The target is bacterial 3-deoxy-manno-octulosonate cytidylyltransferase.

Target sequence: MTSSSHERASDRVAEAMIIIEEKTGVKIEIVVLIQGDEPMVTPEMIKAAIQPLLEEKDVTVSNLMADIGSDEEFEDPNEIKVIVNNHNSAMYFSREPIPSRKKYNGTAFPMKKQVCIIPFTRQCLLDYTALEPTPLEVIESIDMLRFLEHGKQVKMVHTDHQTVAVDTKADLRQVEALIKDDPLLRKYQDD

Starting minibinder: MVIRIVIEASDEETDEEAIEEWAEILREVARELKREAEEGGLDVDLVIEMEGNRLTADLVIEKR

Folding the sequences together gives this model.
């Protein structure tokens, strides 16, 4: 089986969640998976991704999406394009440029991509890892297709994630012990 | 309520500067959630741990 880093992360994260709960007695209710190489992730993006799980009882998994700013990006198979319905539930994900423009002459054309910030409820994550990879998931190499192939809603959350972050590399911020000066941020786990 | 955020680096070596950048992002998430939760009677604490190529953060949200 060819695994993606995301697929391995979900299995490992689900196992770690159970271990931590057994060790501490604390129940983890939401797990957010983020690929560390996502460019220019902001606190607002993470909060926006989590919000539907907090506010909408029927949403158990959400995923950020952003506008694509160029035809080059739209056609890039390393960018995962997403189509949503009128409620921002994902209809399909593909590495192909979707929707098709071959018959379209208008100017309002949705070009949207997945941003790999994906909150799950606890049970949704466990259910996901209990399922085998599905045919379209394997063909496209897109882990979210496992949900869609089982008829599960994936709520997409639009963000104003701009590709400017990709073009403007943020210098590594020199990070000192900033946490010690902020009471909220002083918390530090030490085993 | 505990929200666990897991950031997994690629197979490359973990960059200390990238880890600190992610930690600052997570601190700001906690700070913003605390501001929003004040009217709801919620507290938010942040616990950050590094294990191998994975940064994990628990946002511990206590209900009243």
């Amino acid at each position: 089986m060819t695994s993606s880093s995301h697929e391995r992360a979900s299995d490992r994260v689900a196992e770690a969640m159970i271990i931590i709960e057994e060790k501490t007695g604390v129940k983890i209710e939401i797990v957010v998976l983020i690929q560390g190489d996502e460019p220019m992730v902001t606190p607002e993006m993470i909060k926006a991704a989590i919000q539907p799980l907090l506010e909408e009882k029927d949403v158990t998994v959400s995923n950020l999406m952003a506008d694509i700013g160029s035809d080059e990006e739209f056609e890039d198979p390393n960018e995962i394009k997403v189509i949503v319905n009128n409620h921002n539930s994902a209809m399909y994900f593909s590495r192909e440029p979707i929707p098709s423009r071959k018959k379209y002459n208008g100017t309002a054309f949705p070009m949207k991509k997945q941003v790999c910030i994906i909150p799950f409820t606890r049970q949704c994550l466990l259910d996901y890892t209990a399922l085998e990879p599905t045919p379209l998931e394997v063909i496209e190499s897109i882990d979210m297709l496992r949900f869609l192939e089982h008829g599960k809603q994936v709520k997409m959350v639009h963000t104003d994630h701009q590709t400017v972050a990709v073009d403007t590399k943020a210098d590594l911020r020199q990070v000192e012990a900033l946490i010690k000066d902020d009471p909220l941020l002083r918390k530090y786990q030490d085993d | 309520m505990v929200i666990r955020i897991v950031i997994e680096a690629s197979d490359e070596e973990t960059d200390e500067e990238a880890i600190e950048e992610w930690a600052e992002i997570l601190r700001e998430v906690a700070r913003e959630l605390k501001r929003e939760a004040e009217e709801g009677g919620l507290d938010v604490d942040l616990v950050i741990e590094m294990e191998g190529n994975r940064l994990t953060a628990d946002l511990v949200i206590e209900k009243r």

All structures and binding effects here are computed, not measured.

Against the starting design, the first parent, V47L with I48V likely loses on binding. Both edits lie in the binder's second strand, and neither position holds a lasting contact before or after. The binder settles differently, and its Ile25 and Glu28 leave target Pro43, so the cost may be indirect.

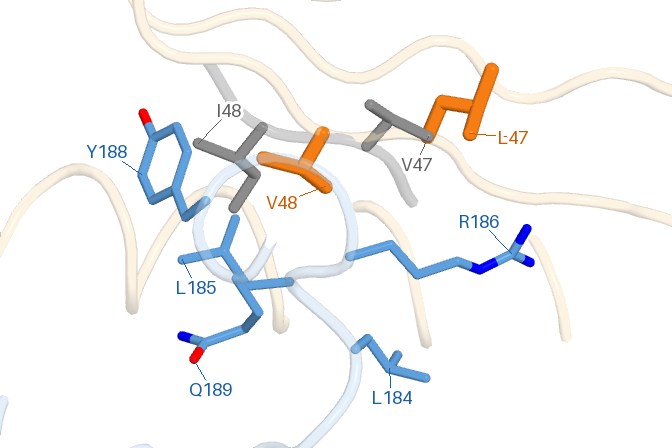
V47L and I48V with target Leu184, Leu185, Arg186, Tyr188 and Gln189; in close-ups, old side chains are gray, new ones orange and target residues blue. Throughout, dashed lines are the polar contacts of just the one model drawn; the text goes by what most predictions agree on, which may be fewer bonds.

Predicted affinity after E20V: reduced. Glu20, in the binder's helix, rests against target Val175, which the shorter valine does not reach. The binder moves, again parting Ile25 and Glu28 from target Pro43. Reach may matter more here than hydrophobicity.

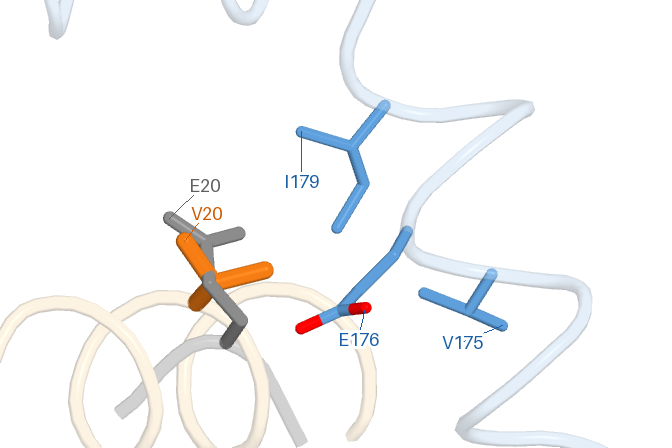
E20V with target Val175, Glu176 and Ile179.

The variant bearing I25T and E32A is expected to engage the target about as tightly as the parent, which stays. In the helix, Ile25 lies against target Pro43, whereas threonine only grazes target Val41. Alanine at 32 gives up a salt bridge to target Lys47, but escapes the like charge of Glu44 and meets Pro43. These changes may cancel.

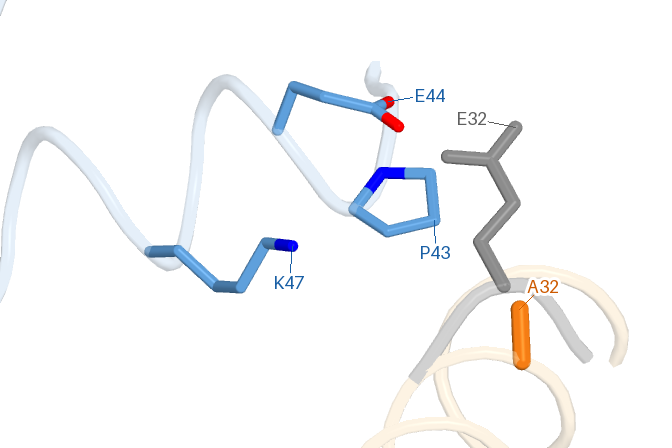
E32A with target Pro43, Glu44 and Lys47.

Following I7M and E28R, predicted binding is enhanced, and this variant becomes the parent. Methionine, in the binder's first strand, touches target Ile34 as isoleucine did. In the helix, arginine loses Glu28's contact with target Pro43. The binder repositions, its Val2 adding a hydrogen bond to target Glu29 and its Val29 meeting target Val41 and Thr42. The new fit may explain the gain, but neither edit can be credited alone.

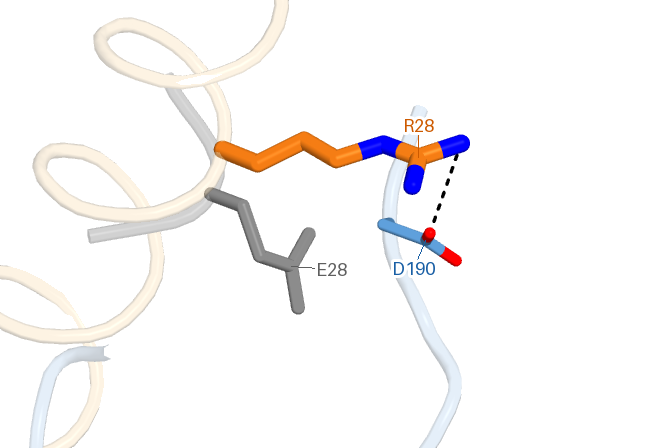
E28R with target Asp190, the old binder laid onto the new pose.

Against the parent, M7L with E8R likely loses heavily on binding. No reliable placement emerges, so the new contacts are unknown. In the parent's first strand, Met7 touches target Ile34 and Glu8 forms a salt bridge with target Arg12. Arginine at 8 would plausibly turn that attraction into repulsion, though the leucine may contribute.

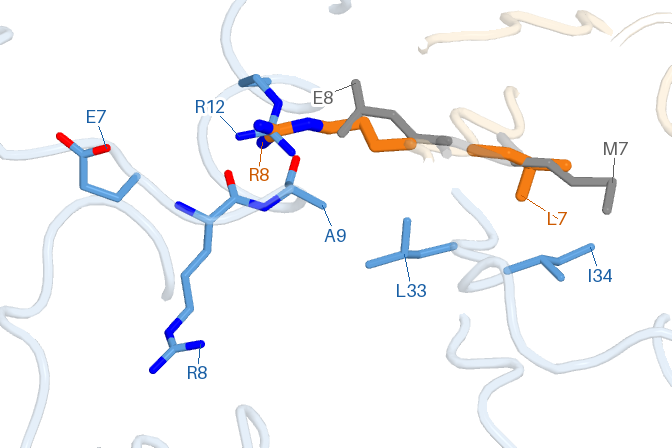
E8R and M7L, laid onto the parent's pose, with target Glu7, Arg8, Ala9, Arg12, Leu33 and Ile34.

Predicted affinity after E8Q, E39S and G40Y: greatly reduced. Glutamine has a backbone hydrogen bond with target Ile34 but lacks the charge for a salt bridge to Arg12. Helix positions 39 and 40 stay off the target. Losing the charge with no added nonpolar contact may hurt, as may forcing tyrosine into a glycine's space.

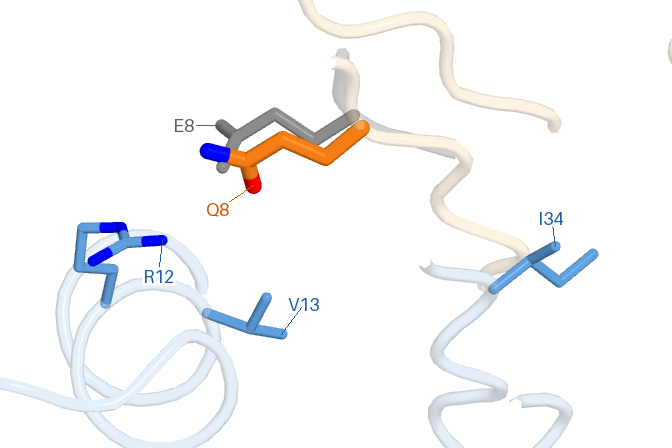
E8Q with target Arg12, Val13 and Ile34, the old binder laid onto the new pose.

The variant bearing R54M is predicted to engage the target more tightly than the parent, and replaces it. Arg54, in the binder's third strand, only brushes target Arg12 and Ala16. Methionine nestles against both and against Val13. This lone edit probably helps by covering a nonpolar patch of the target's helix while removing a positive charge beside Arg12.

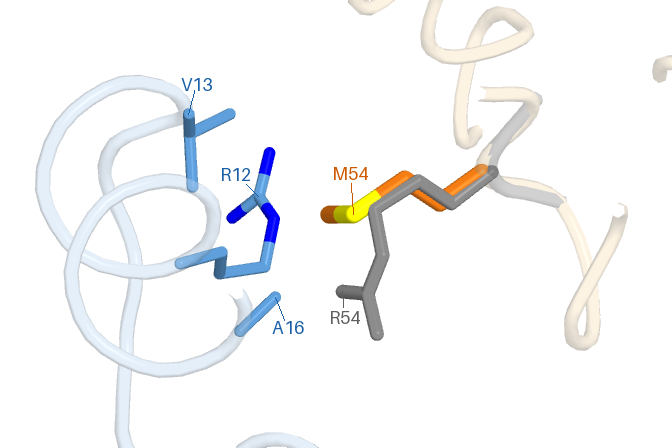
R54M with target Arg12, Val13 and Ala16, the old binder laid onto the new pose.

Following E8M, A9V and V29N, modelled binding is enhanced, and all three are carried forward. Met8 trades the salt bridge for side-chain contact with target Ala9, Arg12 and Val13, and its backbone bonds to Gly36 as well as Ile34. The binder's Val9, in a loop, skims target Gly36. In the helix, Asn29 keeps valine's contacts with target Val41, Thr42 and Pro43, adds Ile46, and hydrogen-bonds to the backbone of Val41 and Thr42. Binder Trp22 also gains target Gly36, Glu38 and Pro39. Both the nonpolar cover and the new hydrogen bonds could contribute.

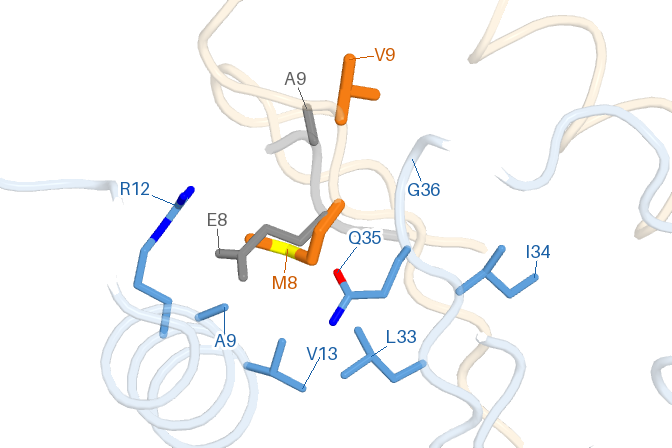
E8M and A9V with target Ala9, Arg12, Val13 and Leu33 through Gly36.

Against the parent, R4L with E13R likely loses on binding. Leucine keeps Arg4's first-strand backbone bonds and its contact with target Ile28, adding Met17, Ile20 and Val31. Loop residue 13 loses its faint contact with target Val166, Asp167 and Thr168. Salt bridges from binder Glu17 and Glu21 to target Lys169 and Arg173 also disappear, perhaps because the new arginine disfavors that positive surface.

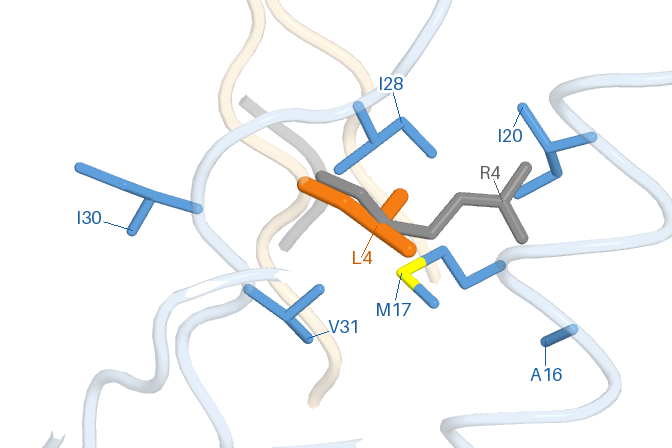
R4L with target Ala16, Met17, Ile20, Ile28, Ile30 and Val31.

Predicted affinity after R4L, E24R and V60D: reduced. Leu4 makes the same added contacts, and the same two salt bridges vanish, this time without E13R. Helix position 24 stays clear of the target, while Asp60 brings a third-strand charge to the edge of nonpolar target Val26. Leucine is a shared suspect but is never tested alone.

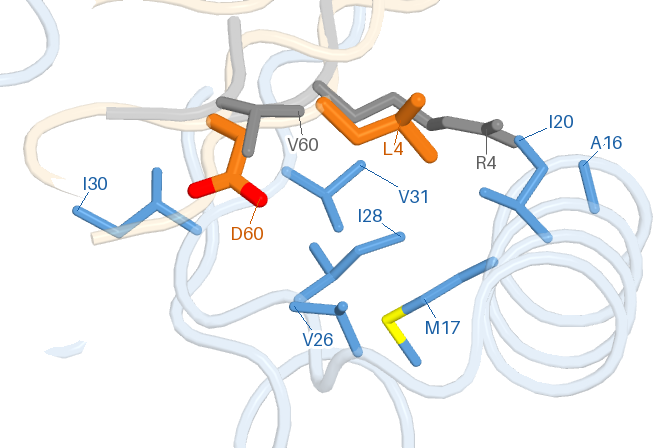
R4L and V60D with target Ala16, Met17, Ile20, Val26, Ile28, Ile30 and Val31.

The variant bearing V2A, M7T and R35T is expected to engage the target less tightly than the parent. In the first strand, alanine loses Val2's contact with target Val26, and its backbone pairs with Lys27 and Glu29 instead of Glu29 and Ile30. Thr7 hydrogen-bonds to target Ile34, but binder Met8 loses its own backbone bond there. Helix position 35 has no target partner. Disturbed strand pairing may account for the loss.

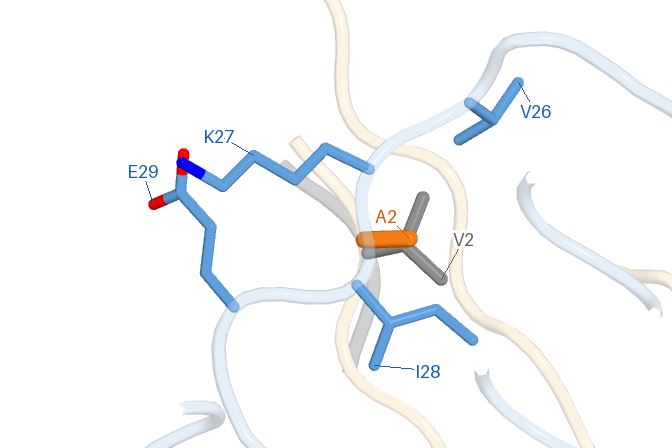
V2A with target Val26, Lys27, Ile28 and Glu29.

Following M8T, N29I and D58S, predicted binding is sharply reduced. Thr8 retains the backbone bonds but loses methionine's hold on target Ala9, Arg12 and Val13. Ile29 still touches target Val41, Thr42 and Pro43, yet its side chain cannot hydrogen-bond and it misses Ile46. Third-strand position 58 stays off the target. The losses at 8 and 29 are the likeliest causes.

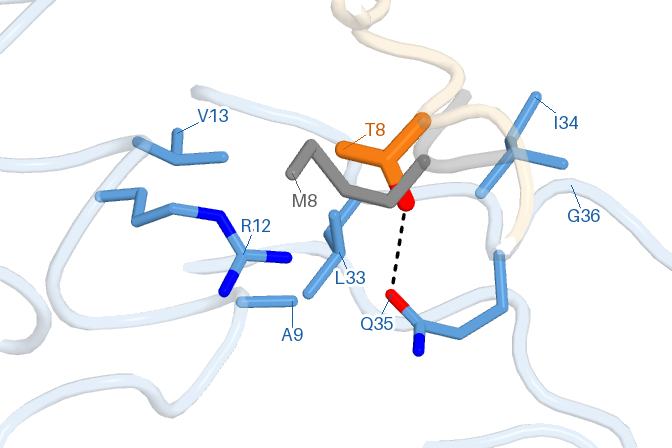
M8T with target Ala9, Arg12, Val13 and Leu33 through Gly36.

Against the parent, V2W with E51D likely loses by a wide margin on binding. Tryptophan extends valine's contacts to target Ile20, Thr24 and Lys27, but drops the extra hydrogen bond to Glu29. Second-strand residue 51 loses a glancing contact with target Arg12. Binder Trp22 leaves target Glu38 and Leu172, and binder Asn29 loses its bond to Thr42. The bulky ring may unsettle the fit farther along.

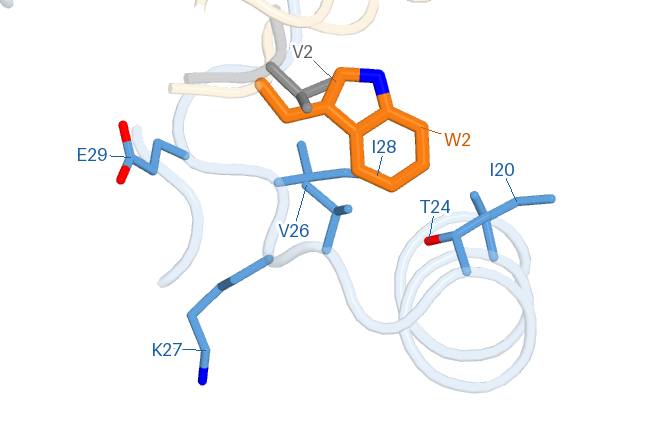
V2W with target Ile20, Thr24 and Val26 through Glu29.

Predicted affinity after E21Y: essentially unchanged, and the edit is not kept. This helix position exchanges its salt bridge with target Arg173 for contact with Leu172 and Ile179. Binder Glu17 also loses its bridge to target Lys169. Nonpolar contact appears to compensate.

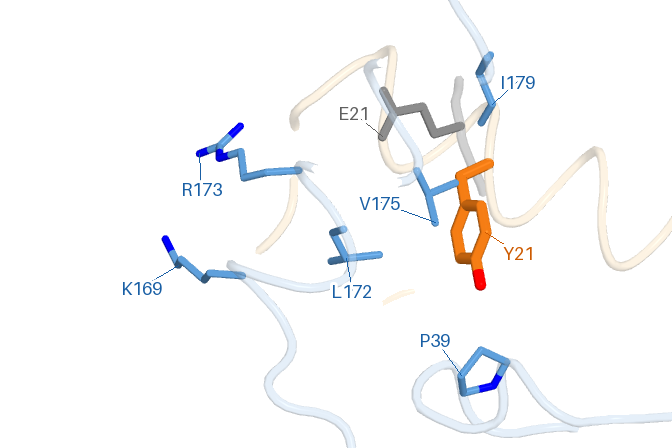
E21Y with target Pro39, Lys169, Leu172, Arg173, Val175 and Ile179.

The variant bearing I3V, R4Y and D11Y is predicted to engage the target less tightly than the parent. In the first strand, the shorter Val3 keeps target Ile30 but loses Ile50. Tyr4, like leucine, adds target Met17, Ile20 and Val31, and the binder's Glu21 again parts from target Arg173. Loop position 11 has no partner. The contacts do not single out a cause.

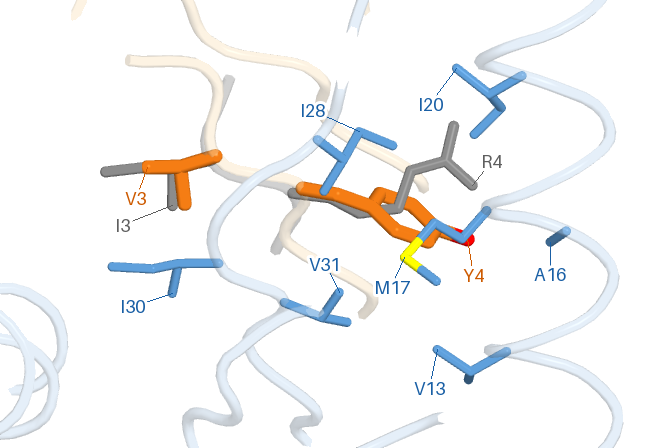
R4Y and I3V with target Val13, Ala16, Met17, Ile20, Ile28, Ile30 and Val31.

The best design carries I7M, E8M, A9V, E28R, V29N and R54M. Its interface is confidently modelled, and it is predicted to bind far better than the start.

Final sequence: MVIRIVMMVSDEETDEEAIEEWAEILRRNARELKREAEEGGLDVDLVIEMEGNMLTADLVIEKR

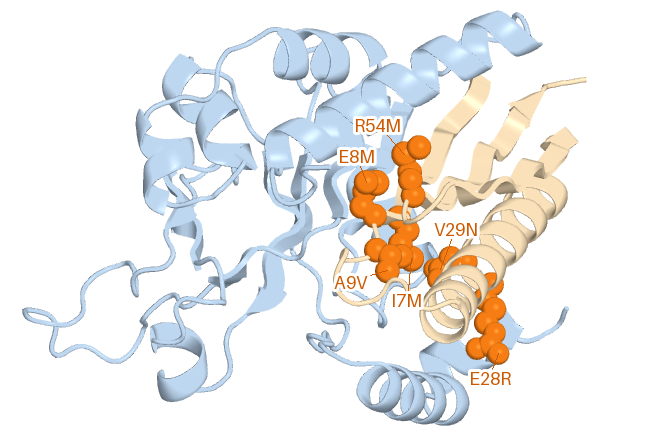
The final complex, target pale blue and binder pale orange, with side chains that differ from the start as orange spheres.

The predictions favor a binder whose first strand pairs with the target backbone from Glu29 to Gly36, with mid-sized nonpolar side chains at binder positions 2, 3 and 5. They favor methionine at 54, and apparently at 8, over target Arg12 and Val13. Along the binder's helix, the favored pattern is Trp22 against target Gly36 through Pro39 and Leu172, asparagine at 29 bonding to the backbone of target Val41 and Thr42, and Leu33 against target Pro43, Ile46 and Lys47. Binder glutamates at 17, 21 and 36 meet target Lys169, Arg173 and Lys47, though tyrosine serves about as well at 21.

The predictions disfavor positive charge beside target Arg12 and valine at binder position 20. On evidence from combined edits only, they also disfavor glutamine or threonine at 8, alanine or tryptophan at 2, and leucine or tyrosine at 4, even where these add contacts.